Replacements in a nanobody against an IS200-like transposase domain

The target is a transposase IS200-like domain-containing protein from Bacteria.

Target sequence: MSAGEKVSWPHAPTHRLLEGGAYFVTASTYEKQHHFRGKGRLSRLHDNLLQCCLNYGWRLQAWAVFSNHYHFVAHCEDRESASKLPWMLGLLHEQTTKQVNHEDGVEERKVWYNYWDTFLSNQRSYFARLNYVHQNPVKHGLVKVASQYPWCSASWFERTSSPAQVKAIYRFQTGRVQVKDDFEPSVDW

Starting nanobody, the first reference, numbered (like the target) sequentially from 1: QVQLVESGGGSVQAGGSLRLSCAASGVTISNYDMGWFRQAPGKQREFVAAISSGDGETYYADSVKGRFTITRDNAKNTMYLQMDSLKPEDTAVYYCNAVRKSRSRGTQHYWGQGTQVTVSS

This is the structural model for those sequences.
Amino acid sequence: MSAGEKVSWPHAPTHRLLEGGAYFVTASTYEKQHHFRGKGRLSRLHDNLLQCCLNYGWRLQAWAVFSNHYHFVAHCEDRESASKLPWMLGLLHEQTTKQVNHEDGVEERKVWYNYWDTFLSNQRSYFARLNYVHQNPVKHGLVKVASQYPWCSASWFERTSSPAQVKAIYRFQTGRVQVKDDFEPSVDW
Amino acid sequence: QVQLVESGGGSVQAGGSLRLSCAASGVTISNYDMGWFRQAPGKQREFVAAISSGDGETYYADSVKGRFTITRDNAKNTMYLQMDSLKPEDTAVYYCNAVRKSRSRGTQHYWGQGTQVTVSS
């Protein structure tokens, strides 16, 4: 939906959609450290992310999880759900910090740095971000085909959408996506 | 350096009340989204209540709505959680959380050390 058109109709619920809607989220580990290296840690981070989104009413539409960062696009229904994003991610980060610190025999180590979120107010930006996230494992050189990376939504998206829809999304340009993605995940996941 | 210190925990019988405090230093809490979380033994930490930095809007987990009240005193740089009609299932370590969004640095979370609340039947 384009956010550039000014709507003057009395039945246009502009404010209902401004706080509910799709968000693009990126988070990184402190100093880009690879705390989530290996299939076990990647799977647990991936599963924790999916579960947290379910618990807080965030419908994941694309995700990609790496040894030192993640990206996702998710939709929330309303302002209340949108306002809980910081606490949802705070809980996710605390839980996964406790897990990896325990496994590494470390106390009070900082694991996560920060996250960034962007409200996706127009359709072109939304589709470009979906494609960016689905293809992110290819962008990072981890796989040649996005559906081969287990901790990414690409395989799910290809199974659950029509071939025409998949083709349409995969054609969107990702070079204009302005996001912090200077992270270099481990190539030997 | 951001520091959050919880206090006010203790033991109480079911139906009783407690008031938790989260004193902050190194920050002005009115600039932060502030929240309470809790963790029972053998369980993951869960959301309890929050108050936003902007309009001061409050949010509650369904399990505590109507029984707990979050407030903020900016002059004392302290957040509170009034807990009424306490139940044994409210037994947990309660943690204070602060969040501030920055375009250049992103969003960062800060946690306190926790205070124990024990509710006996």
């Amino acid at each position: 939906m384009s956010a550039g058109e000014k709507v003057s109709w009395p039945h246009a619920p502009t404010h209902r959609l401004l706080e509910g809607g799709a968000y693009f989220v990126t988070a990184s580990t402190y100093e880009k450290q690879h705390h989530f290296r290996g299939k076990g840690r990647l799977s647990r981070l991936h599963d924790n992310l999916l579960q947290c989104c379910l618990n807080y009413g965030w419908r994941l539409q694309a995700w990609a999880v790496f040894s030192n960062h993640y990206h996702f696009v998710a939709h929330c229904e309303d302002r209340e759900s949108a306002s809980k994003l910081p606490w949802m991610l705070g809980l996710l980060h605390e839980q996964t910090t406790k897990q990896v610190n325990h496994e590494d025999g470390v106390e009070e180590r900082k694991v996560w740095y920060n996250y960034w979120d962007t409200f996706l107010s127009n359709q072109r930006s939304y589709f470009a971000r979906l494609n960016y996230v689905h293809q992110n494992p290819v962008k990072h050189g981890l796989v040649k085909v996005a559906s081969q990376y287990p901790w990414c939504s690409a395989s799910w998206f290809e199974r659950t959408s029509s071939p025409a829809q998949v083709k349409a999304i995969y054609r969107f340009q990702t070079g204009r996506v302005q996001v912090k993605d200077d992270f270099e995940p481990s190539v030997d996941w | 350096q951001v520091q959050l210190v919880e206090s006010g925990g203790g033991s109480v019988q079911a139906g009783g009340s407690l008031r938790l405090s989260c004193a902050a230093s190194g920050v002005t809490i009115s600039n932060y989204d502030m929240g309470w979380f809790r963790q029972a033994p053998g369980k993951q930490r869960e959301f309890v209540a929050a108050i936003s930095s902007g309009d001061g809007e409050t949010y509650y987990a369904d399990s505590v709505k109507g029984r707990f009240t979050i407030t903020r005193d900016n002059a004392k740089n302290t957040m509170y959680l009034q807990m009424d009609s306490l139940k044994p299932e409210d037994t947990a370590v309660y943690y204070c959380n602060a969040v501030r969004k920055s375009r250049s640095r992103g969003t960062q979370h800060y946690w306190g050390q926790g205070t124990q609340v024990t509710v006996s039947s």

Every structure and every outcome here is computed; no experiment stands behind any of them.

1. If I introduce Y59W/R103I, in the second and third binding loops (CDR2 and CDR3), is binding predicted to go down? Result: Yes, it is predicted to drop, so the reference stays. In the reference, binder Tyr59 rests against target Glu80 and Trp87, while binder Arg103 only brushes target Trp116. The variant's modelled placement is too uncertain to read new contacts from. Tryptophan is bulkier than tyrosine and isoleucine gives up arginine's charge, so either change might be to blame; this round cannot separate them.

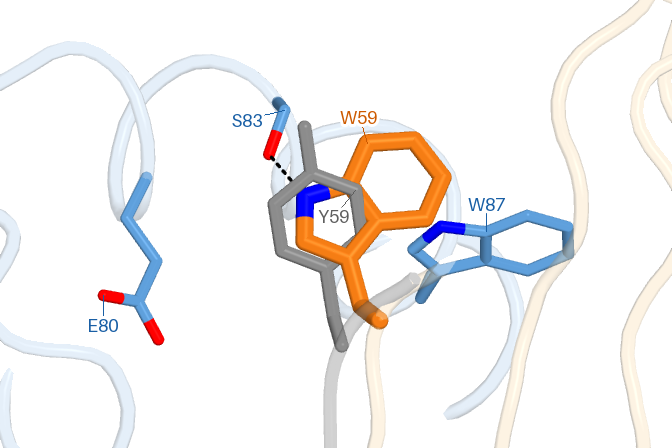
Close-up of Y59W, with the old side chain gray, the new one orange, and target residues Glu80, Ser83 and Trp87 blue. Only one of the repeated predictions is pictured each time, with dashes for its possible hydrogen bonds; only those that persist from model to model count as bonds in the text.

2. Would N97Y/G106V, both in CDR3, be expected to hurt how this binder sticks to the target? Result: Yes, it is predicted to hurt badly, and the reference is kept. Binder Asn97 sits lightly by target Trp87, and binder Gly106 grazes target Asn114, Tyr115 and Trp116. No reliable arrangement emerges for the variant. Both newcomers are larger than what they replace, so crowding is a reasonable guess, but the loss belongs to the pair.

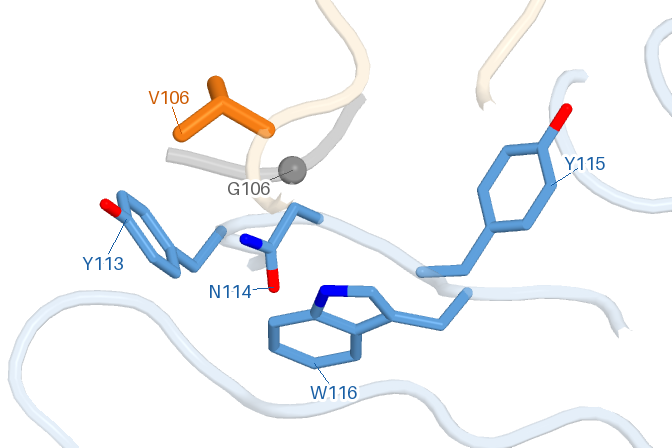
Close-up of G106V, with target residues Tyr113, Asn114, Tyr115 and Trp116.

3. Does the Y59H/R105E variant, changed in CDR2 and CDR3, show enhanced predicted affinity over the reference? Result: Yes, enhanced, and both replacements carry forward into a new reference. Binder Tyr59 gives up its packing against target Glu80 and Trp87, and His59 has just a light touch on target Ser83. At 105, the binder's backbone keeps its hydrogen bond to target Asn114 whether the side chain is arginine or glutamate. These contacts do not explain the gain, and the two changes share the credit.

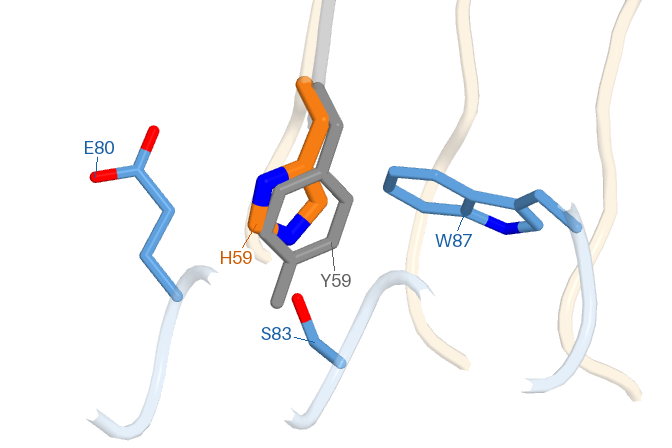
Close-up of Y59H, with target residues Glu80, Ser83 and Trp87.

4. Is the binder predicted to bind the target better with H59L/G106R? Result: No, far worse, so the reference is unchanged. Binder His59 lightly meets target Ser83, and binder Gly106 lies close to target Asn114, Tyr115 and Trp116. The variant's pose cannot be trusted. Arginine is far larger than glycine and may not fit at 106, but leucine also removes the polarity of His59, and nothing here tells the two effects apart.

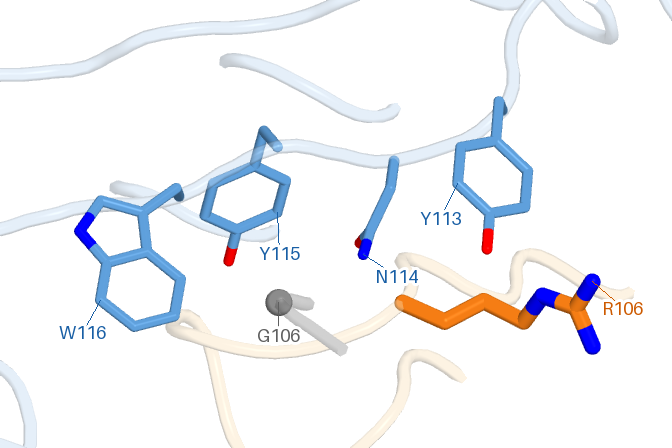
Close-up of G106R, with target residues Tyr113, Asn114, Tyr115 and Trp116.

5. If I introduce S104D/T107S, two CDR3 replacements, is binding predicted to go down? Result: Yes, it is predicted to drop sharply, and the reference stands. Binder Ser104 makes slight contact with target Trp116 and Lys180. Binder Thr107 does more: its backbone bonds to the backbone of target Tyr115, and it also packs against that residue. The model settles on no dependable pose for the variant. Aspartate's negative charge might have been expected to suit Lys180, so the contacts leave this result unexplained.

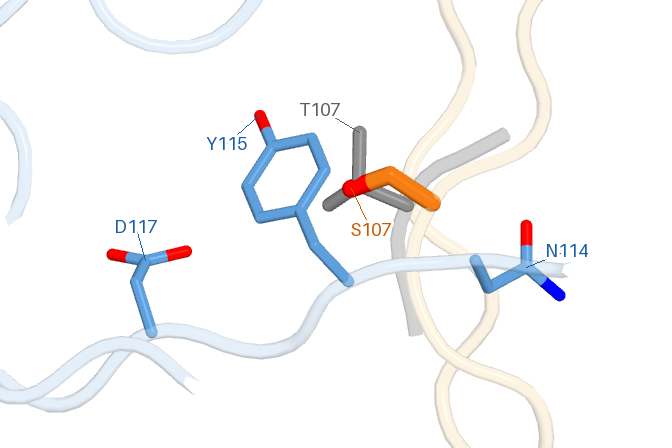
Close-up of T107S, with target residues Asn114, Tyr115 and Asp117.

6. Would A50F/E105L, in CDR2 and CDR3, be expected to hurt how this binder sticks to the target? Result: Yes, it is predicted to hurt severely, and the reference remains. Binder Ala50 nestles against target Trp87, and the binder backbone at Glu105 bonds to target Asn114. Where the changed residues would settle is unclear. Phenylalanine is much bulkier than alanine and could crowd the spot beside Trp87, though the loss of glutamate's charge at 105 may also contribute.

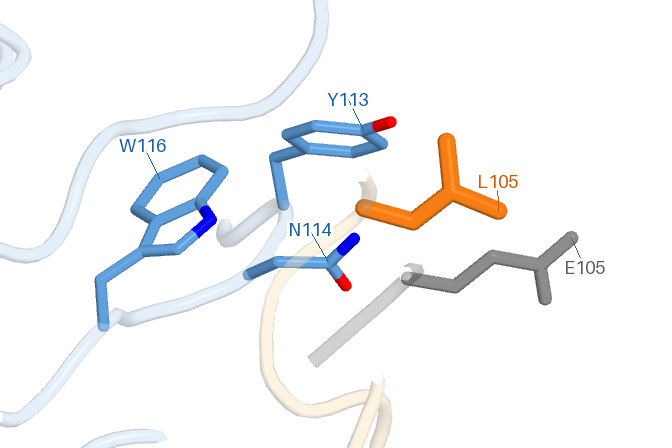
Close-up of E105L, with target residues Tyr113, Asn114 and Trp116.

7. Does the E57S/S104D variant, altered in CDR2 and CDR3, show enhanced predicted affinity over the reference? Result: No, strongly diminished, so the reference holds. Binder Glu57 has no lasting contact with the target in this reference, and binder Ser104 only skims target Trp116 and Lys180. The variant yields no pose worth interpreting. One replacement removes a negative charge and the other adds one, but such sparse contacts do not account for so large a predicted loss.

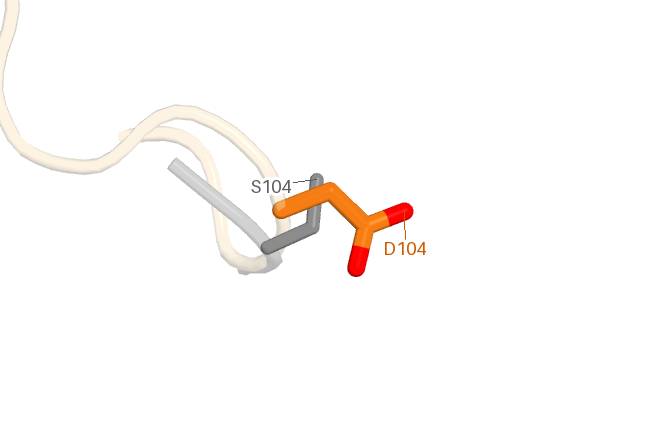
Close-up of S104D, with the variant laid onto the earlier design's pose and no target residue close enough to be drawn.

8. Is the binder predicted to bind the target better with R103Y, a single CDR3 replacement? Result: No, far worse, and the reference is retained. Binder Arg103 has only a slight contact with target Trp116, and the model cannot place Tyr103 with confidence. Since nothing else changes, the loss belongs to this replacement. Perhaps arginine's positive charge is useful here and an aromatic ring is no substitute, but the listed contact is too small to show why.

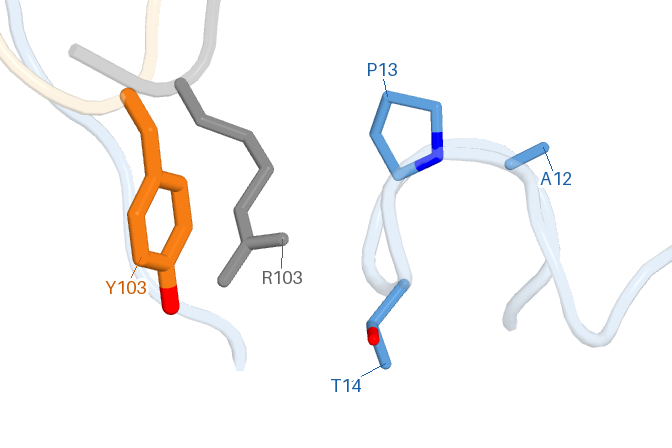
Close-up of R103Y, with target residues Ala12, Pro13 and Thr14.

9. If I introduce H59R in CDR2, is binding predicted to go down? Result: Yes, it is predicted to fall a long way, and the reference keeps His59. That histidine has a light contact with target Ser83; for Arg59 no trustworthy contact can be read. Arginine is longer and more strongly charged than histidine, which may suit this spot poorly. As a lone change, it carries the whole loss.

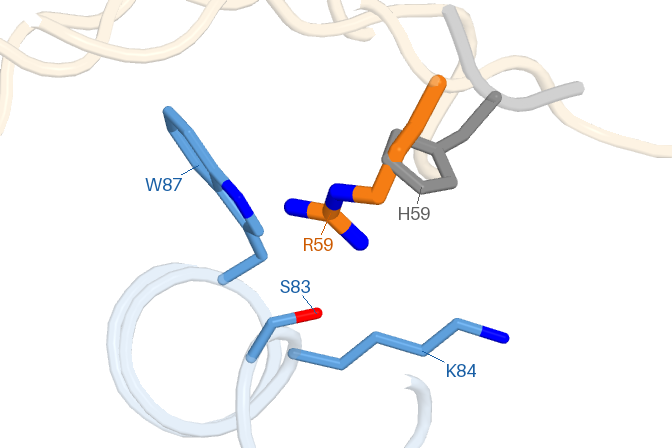
Close-up of H59R, with target residues Ser83, Lys84 and Trp87.

10. Would T107F, in CDR3, be expected to hurt how this binder sticks to the target? Result: Yes, it is predicted to hurt greatly, so Thr107 stays in the reference. Its backbone pairs with that of target Tyr115, and the residue also packs there. With Phe107 the modelled interface is no longer dependable. Phenylalanine lacks threonine's polar hydroxyl, a possible reason for the loss, though no hydrogen bond from that hydroxyl is seen in the reference.

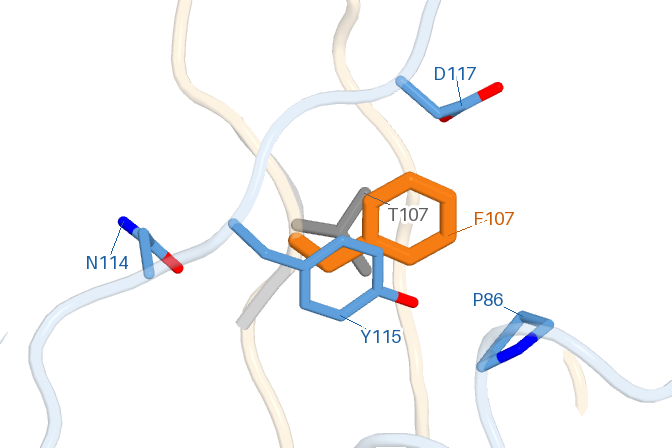
Close-up of T107F, with target residues Pro86, Asn114, Tyr115 and Asp117.

11. Does the T107S variant show enhanced predicted affinity over the reference? Result: Yes, enhanced, and Ser107 joins the reference. It keeps both the backbone pairing with target Tyr115 and the packing against it, while binder Gln108 loses its packing on target Asn114. Serine is smaller than threonine but retains a hydroxyl; the contacts do not reveal where the gain comes from. Round 5 made this same change to the same reference, so its predicted loss points to S104D, alone or in combination.

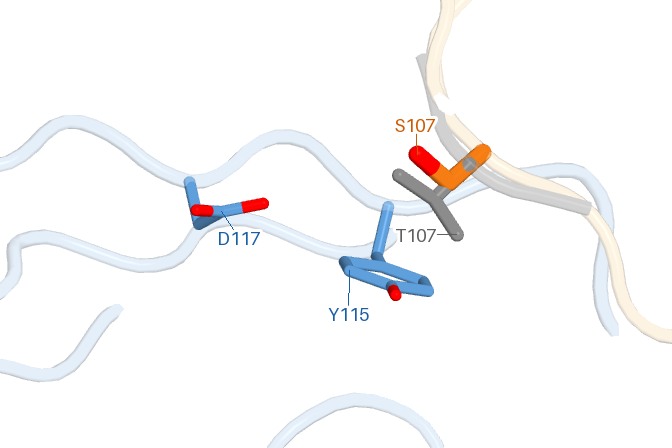
Close-up of T107S, with target residues Tyr115 and Asp117.

12. Is the binder predicted to bind the target better with S107P? Result: No, far worse, and the reference holds on to Ser107. That serine pairs backbone to backbone with target Tyr115 and packs against it. Pro107 comes with no reliable pose. Proline's side chain loops back onto its own backbone, so it plausibly disturbs the pairing that serine allows.

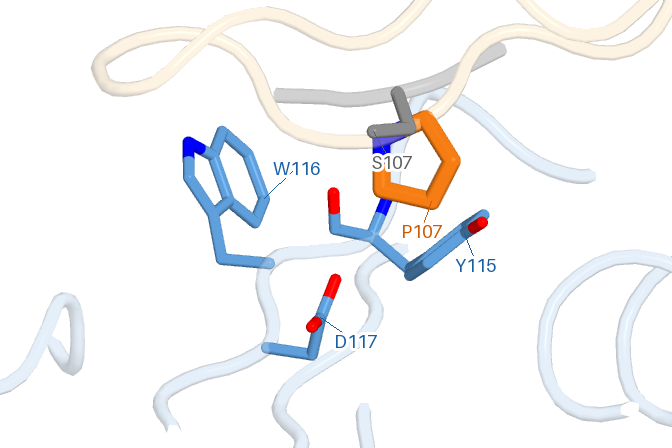
Close-up of S107P, with the variant laid onto the earlier design's pose and target residues Tyr115, Trp116 and Asp117.

13. If I introduce S52I/S107Y, in CDR2 and CDR3, is binding predicted to go down? Result: No, it is predicted to go up, and both replacements enter the reference. Binder Ser52 has no steady target contact, whereas Ile52 lightly meets target Trp87. Tyr107 keeps the backbone pairing with target Tyr115, packs against target Pro86, Tyr115 and Asp117, and adds a hydrogen bond to Asp117. The whole pose shifts: binder His59 loses its contacts with target Ser83, and binder His109 trades a bond to the backbone of target Gly90 for one to Tyr115. Binder Gln108 regains its packing on target Asn114. Tyrosine's ring and hydroxyl probably help, but Ile52 may share the credit.

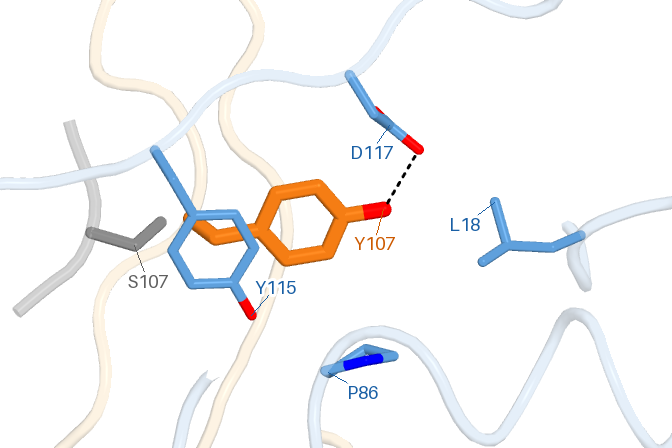
Close-up of S107Y, with target residues Leu18, Pro86, Tyr115 and Asp117.

14. Would R103G/Y107F, both in CDR3, be expected to hurt how this binder sticks to the target? Result: Yes, it is predicted to hurt heavily, and the reference survives intact. Binder Arg103 now packs against target Trp9, while binder Tyr107 touches target Pro86, Tyr115 and Asp117 and hydrogen-bonds to the last two. The variant's own contacts are too uncertain to use. Phenylalanine lacks the hydroxyl and glycine lacks a side chain, so losses at both positions are plausible, in unknown proportion.

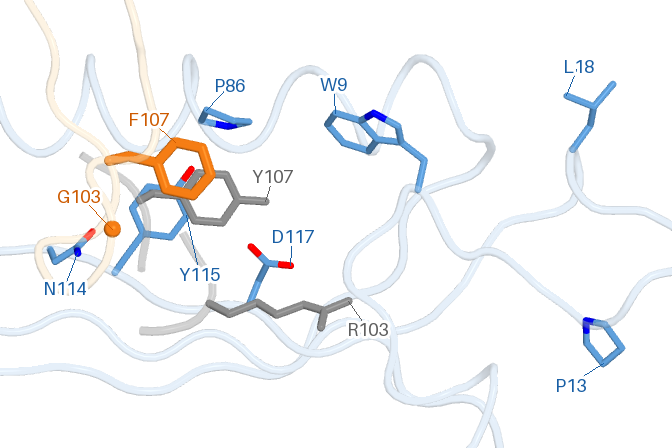
Close-up of Y107F/R103G, with target residues Trp9, Pro13, Leu18, Pro86, Asn114, Tyr115 and Asp117.

15. Does the A50F variant, changed only in CDR2, show enhanced predicted affinity over the reference? Result: No, greatly diminished, so Ala50 remains. Phe50 still packs against target Trp87, as Ala50 does. Around it, binder His59 gains packing on target Glu80, and binder His109 loses its packing on target Pro86. The extra bulk may push neighboring contacts out of place; keeping the touch on Trp87 is evidently not enough.

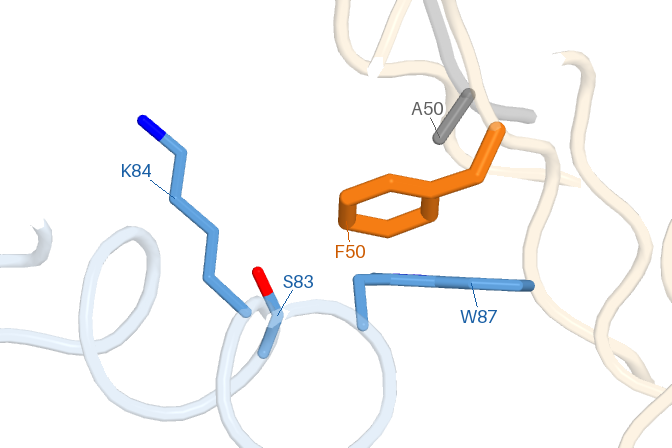
Close-up of A50F, with target residues Ser83, Lys84 and Trp87.

16. Is the binder predicted to bind the target better with S53D in CDR2? Result: No, about the same, and the reference is left as it is. Binder Ser53 only grazes target Thr14 and His15, and Asp53 has no steady target contact. Losing so slight a touch would be expected to matter little.

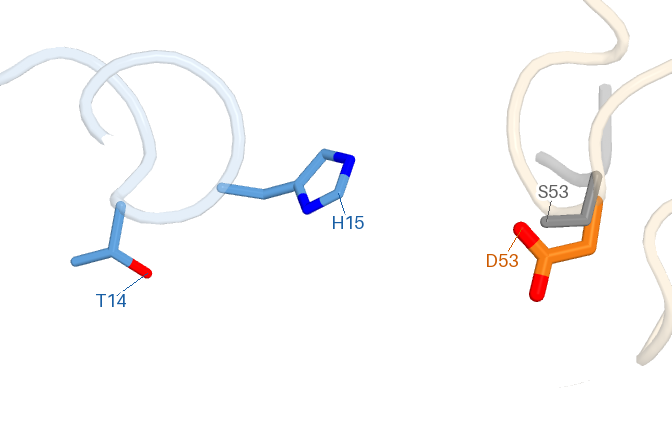
Close-up of S53D, with target residues Thr14 and His15.

The overall best is the reference set in round 13. It carries S52I, Y59H, R105E and, after passing through serine, T107Y, and it is predicted to bind far better than the starting nanobody.

Final nanobody: QVQLVESGGGSVQAGGSLRLSCAASGVTISNYDMGWFRQAPGKQREFVAAIISGDGETHYADSVKGRFTITRDNAKNTMYLQMDSLKPEDTAVYYCNAVRKSRSEGYQHYWGQGTQVTVSS

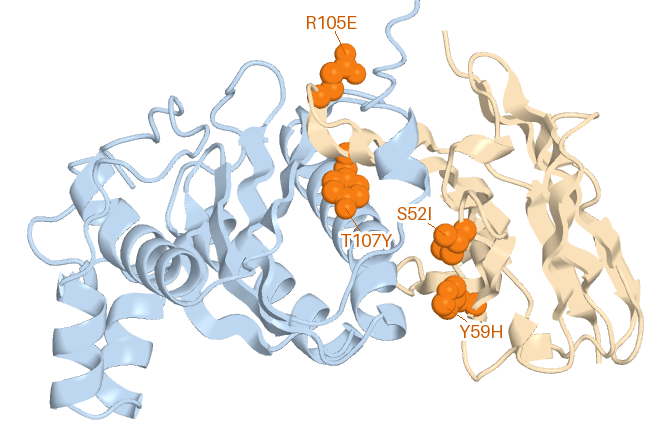
The whole final complex, with the target pale blue, the binder pale orange, and the side chains that differ from the start as orange spheres.

What does this target want from a binder? The predictions favor a compact, greasy patch against target Trp87, where binder Phe37, Phe47 and Ala50 gather. Position 50 should stay small, since phenylalanine fails there even alone. Around that patch, the modelled interface pairs opposite charges: binder Arg45 with target Glu94, Glu57 with Arg79, and Lys101 with Asp117. Keeping them is sensible, though 45 and 101 are never varied and 57 changes only alongside S104D.

Position 107 is the clearest lesson. It calls for a side chain with a hydroxyl and a backbone free to pair with target Tyr115. Threonine, serine and tyrosine all work, with tyrosine in the best design; proline and phenylalanine do not, though phenylalanine's second failure comes with R103G. Position 103 favors arginine, as isoleucine, tyrosine and glycine all do worse, but only tyrosine is tested alone. At 59, histidine is the best choice seen: arginine fails alone, while tryptophan and leucine fail in company.

Other warnings are softer. Aspartate at 104 is best avoided, since both variants carrying it collapse. Larger residues at Gly106 look risky, but valine and arginine there each arrive with a second change. Glutamate at 105 belongs to the best design, yet its own contribution is never isolated.